The target is an archaeal protein of the DUF2110 family, or possibly one domain of it. The site combines a helical face with a neighbouring strand, and the binder is a 124-residue nanobody. Nothing here has been assayed: all structures and effects on binding are a model's predictions.

Target sequence: MTSNQYVAIAWEGSREESLPLQAILRTEGYVFTVEENEDFISIEVQIENESIRQLRDDVDALLVHFSSLED

Starting nanobody: DVQLVESGGGLVQPGGSLRLSCAYSGSISGILFMDWYRQAPGKERELVAGIFVAGPESADSTNYADSVKGRFTISRDSAKNTVYLQMNSLKPEDTAVYYCNADKLADLKMYHYWGQGTQVTVSS

Numbering runs sequentially along each chain, with no antibody scheme. Initially, binder Asp35 and Asp103 form salt bridges with target Arg56. Binder Phe33 and Phe52 cover target Ile52 and Leu55, while CDR3 residues Leu105, Leu108 and Met110 lie across target Ile9, Leu63 and Phe66. Each trial is compared with the parent, meaning the best design so far.

## Trial 1: positions 33, 52 and 105

Due to the edits phenylalanine 33 to tyrosine, phenylalanine 52 to leucine and leucine 105 to tyrosine, the predicted interaction is reinforced.

Binder Tyr105 keeps leucine's contacts with target Ile9 and Leu63 and adds a hydrogen bond to the Ala10 backbone. In CDR1, Tyr33 stays on target Leu55 and Arg56 but leaves Ile52. In CDR2, the smaller Leu52 retains target Gln5 and gives up Val7, Ile52 and Leu55. The new hydrogen bond may outweigh the lost packing, though no edit can be credited alone. All three carry forward.

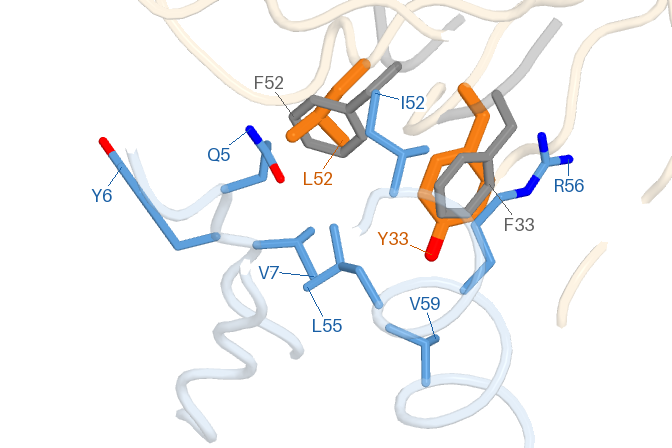
Phenylalanine 52 to leucine and phenylalanine 33 to tyrosine near target Gln5, Leu55 and Arg56, with old side chains gray, new ones orange and target residues blue. These views use one predicted model apiece and draw its polar contacts as dashes; the text counts only contacts that most of the models share.

## Trial 2: positions 33, 105 and 108

In predicted binding, the variant with tyrosine 33 to asparagine, tyrosine 105 to arginine and leucine 108 to phenylalanine is badly impaired.

It cannot be placed reliably, so its contacts are unknown. Two packed tyrosine rings give way to polar side chains, probably a greater cost than a new ring near target Trp11 and Phe66 could repay.

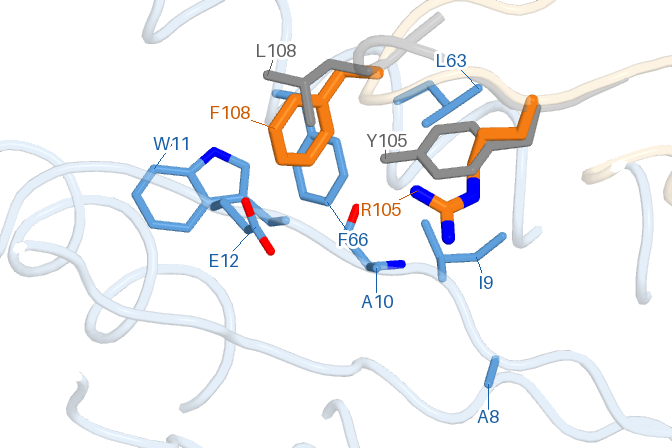
Leucine 108 to phenylalanine and tyrosine 105 to arginine, overlaid on the parent's pose near target Ile9, Trp11 and Phe66.

## Trial 3: position 103

The binder is altered by aspartate 103 to tryptophan. Its modelled grip is thereby loosened.

A salt bridge to target Arg56 becomes a glancing contact. Tryptophan can stack against arginine, but here it apparently offers little in exchange for the negative charge.

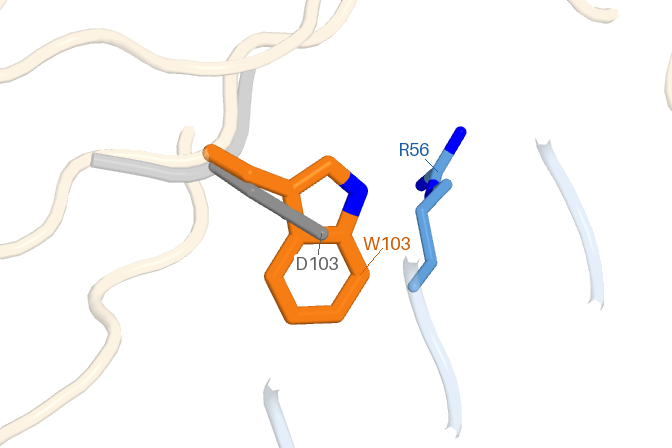
Aspartate 103 to tryptophan beside target Arg56.

## Trial 4: position 52

Leucine 52 to isoleucine seems to diminish predicted affinity sharply.

The parent's leucine rests against target Gln5, whereas the variant has no dependable pose. The two side chains are the same size, so shape is the likely issue: isoleucine branches closer to the backbone and may fit less easily.

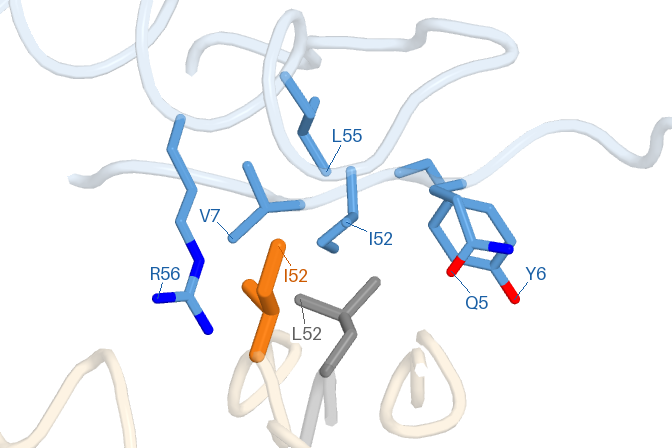
Binder leucine 52 to isoleucine near target Gln5, Val7, Ile52 and Leu55.

## Trial 5: positions 32, 33 and 103

With leucine 32 to serine, tyrosine 33 to tryptophan and aspartate 103 to glutamate, binding is expected to fall far below the parent's.

No clear binding mode emerges. Serine may forfeit leucine's packing against target Val7, and the two larger residues may crowd target Arg56, but these effects cannot be separated.

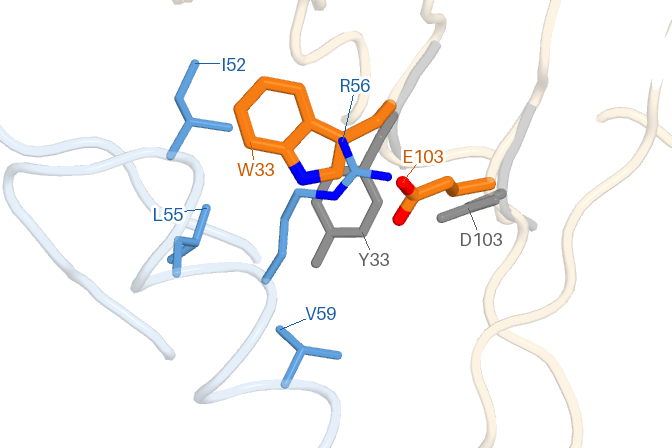
Tyrosine 33 to tryptophan and aspartate 103 to glutamate, overlaid on the parent's pose near target Leu55 and Arg56.

## Trial 6: position 52

For leucine 52 to aspartate, the prediction is a large regression from the parent.

Leucine's contact with target Gln5 gives way to an uncertain placement. With target Ile52 and Leu55 nearby, a carboxylate would probably shed water without finding a compensating charge.

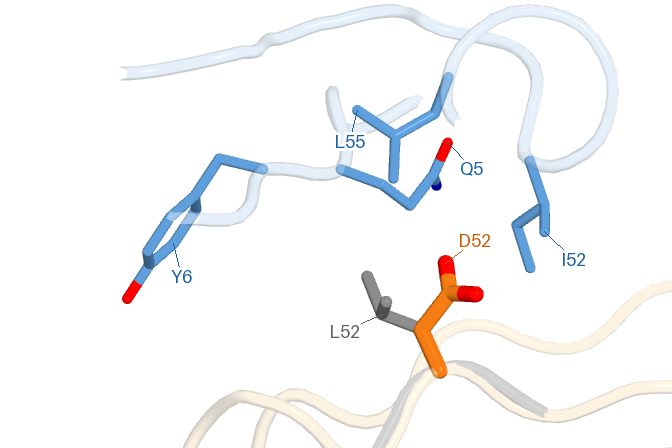
Binder leucine 52 to aspartate, overlaid on the parent's pose near target Gln5, Ile52 and Leu55.

## Trial 7: position 35

Due to the edit aspartate 35 to glutamate, the computed interaction is severely undermined.

Binder Asp35 pairs with target Arg56 in the parent. Glutamate keeps the charge and adds just one methylene, yet the complex no longer settles into a trustworthy pose. This suggests that reach matters as well as charge.

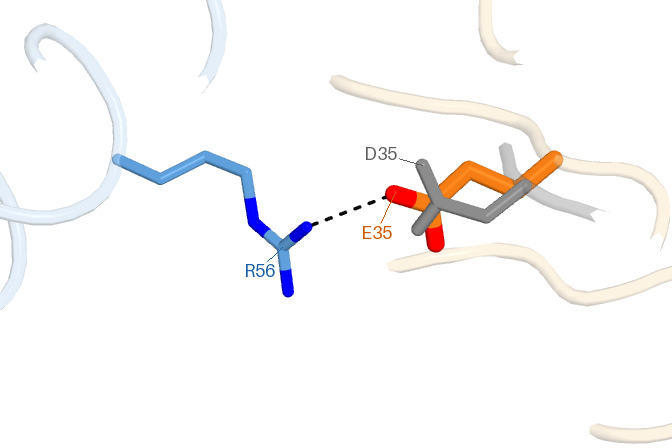
Aspartate 35 to glutamate beside target Arg56.

## Trial 8: positions 33, 106 and 108

Binding-wise, the variant with tyrosine 33 to phenylalanine, alanine 106 to lysine and leucine 108 to glycine is predicted to be impaired.

Its placement is unresolved. In the parent, Ala106 has no consistent target contact, while Leu108 lies against target Trp11 and Phe66. Glycine removes that side chain and may make CDR3 floppier, though the other edits could contribute.

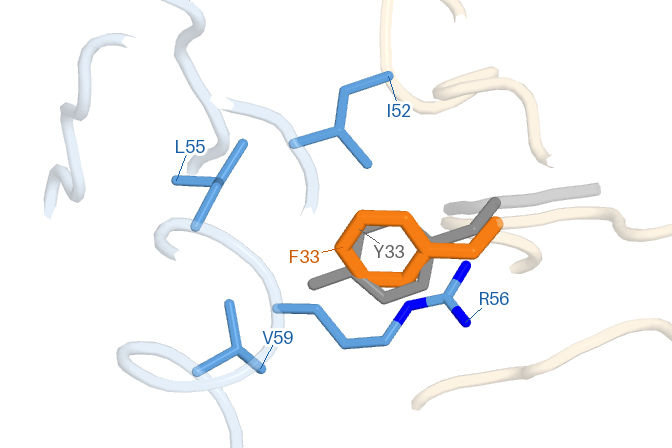
Tyrosine 33 to phenylalanine near target Leu55, Arg56 and Val59.

## Trial 9: positions 33, 54 and 105

The binder is altered by tyrosine 33 to phenylalanine, alanine 54 to serine and tyrosine 105 to arginine. Its predicted grip is thereby greatly loosened.

The new contacts are too uncertain to read. Binder Ala54 normally meets target Val7, and binder Tyr105 meets target Ile9 and Leu63, so added polarity against these hydrophobic residues is a plausible cause.

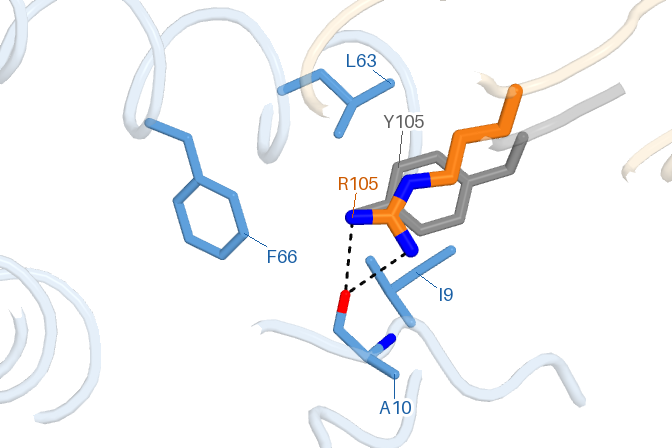
Tyrosine 105 to arginine near target Ile9, Ala10 and Leu63.

## Trial 10: position 105

Tyrosine 105 to threonine seems to diminish modelled affinity.

The short threonine only grazes target Ile9, losing both the Leu63 packing and the Ala10 hydrogen bond. The salt bridge from binder Asp103 to target Arg56 also disappears, suggesting that tyrosine helps seat the surrounding loop.

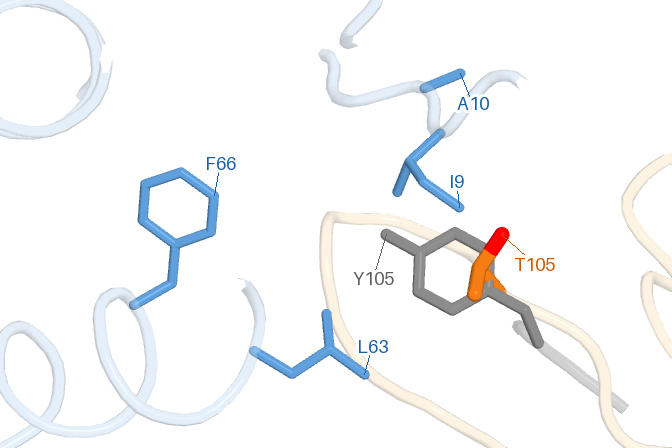
Tyrosine 105 to threonine near target Ile9, Ala10 and Leu63.

## Trial 11: positions 33, 105 and 106

With tyrosine 33 to phenylalanine, tyrosine 105 to leucine and alanine 106 to lysine, binding is expected to decrease relative to the parent.

Two starting residues return, and the pose becomes doubtful. Leucine's side chain cannot hydrogen-bond to target Ala10, which may explain part of the decline, but the other edits cloud the comparison.

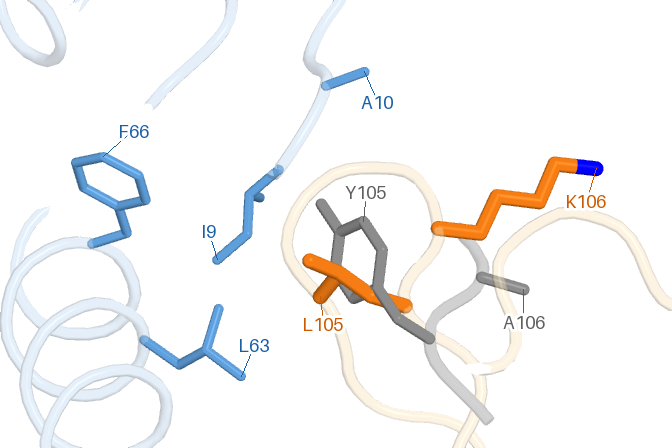
Tyrosine 105 to leucine and alanine 106 to lysine near target Ile9, Ala10 and Leu63.

## Trial 12: position 108

For leucine 108 to asparagine, the prediction is a large improvement on the parent.

Binder Asn108 keeps the contact with target Trp11, gives up Phe66 and gains a hydrogen bond to the Glu12 backbone. A small amide that pairs with the strand apparently suits this spot better than extra hydrophobic packing. This variant becomes the parent.

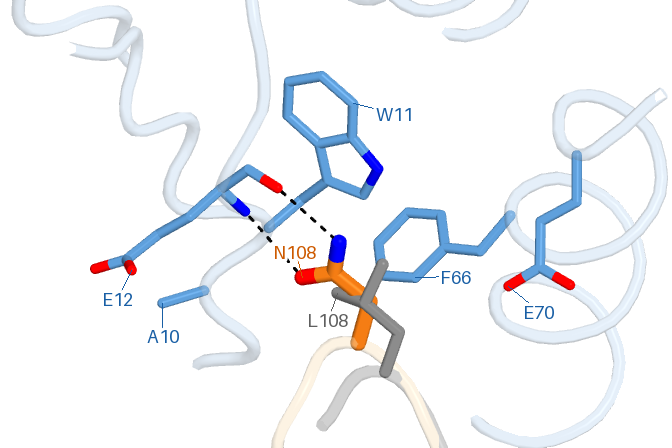
Leucine 108 to asparagine near target Trp11, Glu12 and Phe66.

## Trial 13: positions 52, 108 and 109

Due to the edits leucine 52 to isoleucine, asparagine 108 to histidine and lysine 109 to glutamate, the predicted interaction is strongly undermined.

The contacts do not explain this. In the current parent, binder Leu52 sits against target Ile52 and Leu55, as does its replacement. Binder His108 keeps the target Trp11 and Glu12 interactions, adds packing with Phe66 and Glu70, and hydrogen-bonds to Glu70. Binder residue 109 trades a faint contact with target Glu70 for one with Leu63. Isoleucine is a suspect, given trial 4, as is the charge reversal near an acidic target residue.

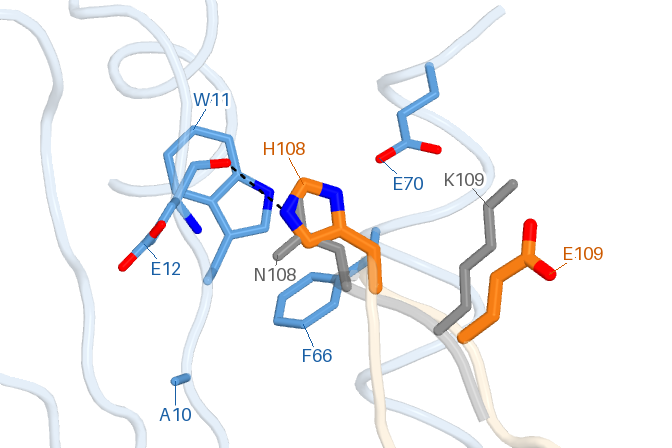
Asparagine 108 to histidine and lysine 109 to glutamate near target Trp11, Glu12, Phe66 and Glu70.

## Trial 14: positions 33, 105 and 108

In computed binding, the variant with tyrosine 33 to phenylalanine, tyrosine 105 to leucine and asparagine 108 to phenylalanine is heavily impaired.

It docks without a reliable orientation. The new side chains at 105 and 108 cannot hydrogen-bond to the backbone of target Ala10 and Glu12, which likely contributes.

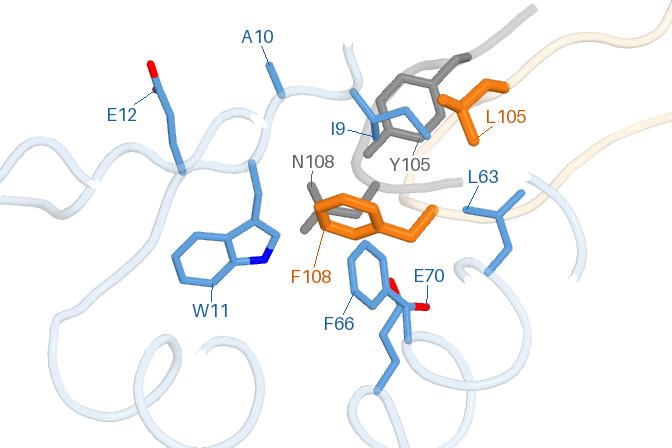
Asparagine 108 to phenylalanine and tyrosine 105 to leucine near target Ala10, Trp11, Glu12 and Leu63.

## Trial 15: position 55

The binder is altered by glycine 55 to glutamine. Its modelled grip is thereby tightened.

Neither residue at this CDR2 position touches the target consistently. Elsewhere, binder Ser61 gains packing against target Ile52, while binder Leu32 leaves target Val7. The effect looks indirect, perhaps because replacing glycine restricts or reshapes the loop. The edit carries forward.

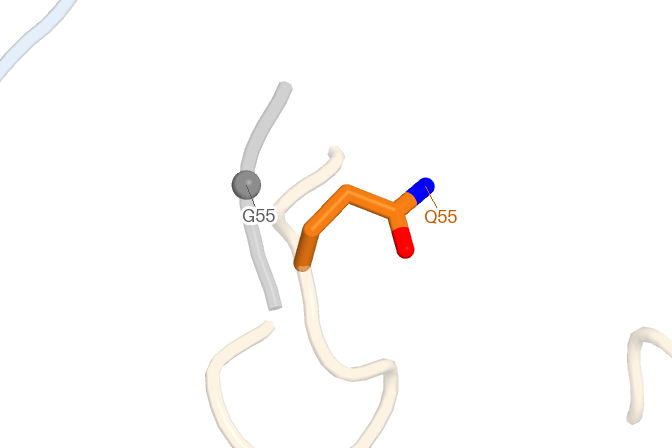
Binder glycine 55 to glutamine, with no target residue near enough to draw.

## Trial 16: positions 33, 52 and 108

Together, tyrosine 33 to lysine, leucine 52 to methionine and asparagine 108 to phenylalanine seem to diminish predicted affinity greatly.

The bound arrangement is unclear. Lysine would put a positive charge beside target Arg56, methionine could alter packing against target Leu55, and phenylalanine lacks an amide to offer target Glu12. Any of these may be responsible, and the parent stays.

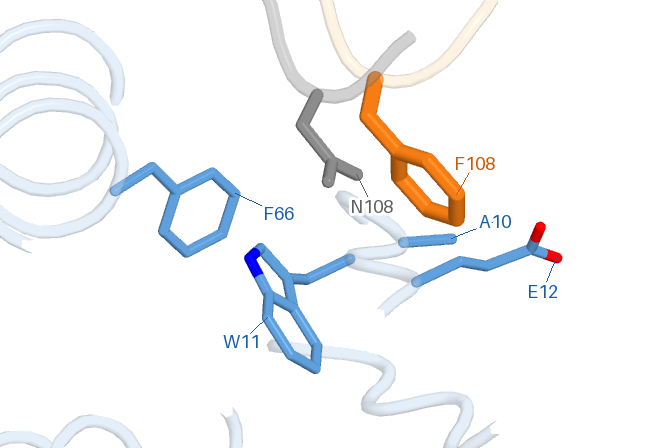
Asparagine 108 to phenylalanine, overlaid on the parent's pose near target Trp11, Glu12 and Phe66.

## What the target wants

The best design comes from trial 15 and carries Tyr33, Leu52, Gln55, Tyr105 and Asn108 as its changes. It is predicted to bind far better than the start, with a confidently modelled interface.

Final nanobody: DVQLVESGGGLVQPGGSLRLSCAYSGSISGILYMDWYRQAPGKERELVAGILVAQPESADSTNYADSVKGRFTISRDSAKNTVYLQMNSLKPEDTAVYYCNADKYADNKMYHYWGQGTQVTVSS

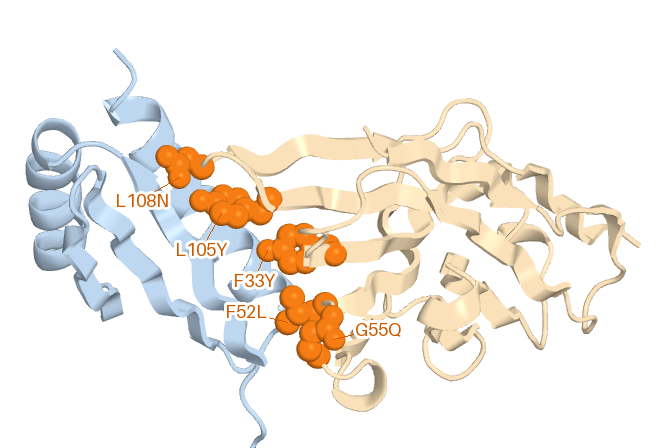
The whole final complex, with the target pale blue, the binder pale orange and side chains that differ from the start as orange spheres.

On the helical face, the predictions favor short acidic side chains, binder Asp35 and Asp103, around target Arg56. Binder Tyr33 packs against the same arginine, although its contribution is never isolated. Binder position 52 favors leucine, next to target Leu55. Framework Ser61 and Asn63 cover target Ile52, with the serine also hydrogen-bonding to target Gln5, and binder Met110 covers target Leu63.

Along the strand, the predictions favor residues that both pack and hydrogen-bond to the target backbone: binder Tyr105 at target Ile9 and Ala10, and binder Asn108 at target Trp11 and Glu12. Away from direct contact, glutamine is preferred to glycine at binder position 55.

The single edits argue against glutamate at binder position 35, isoleucine or aspartate at 52, tryptophan at 103 and threonine at 105. Combined edits also cast doubt on arginine or leucine at 105 and phenylalanine at 108. Even conservative swaps can carry large predicted costs here, so match side-chain length and branching as carefully as charge.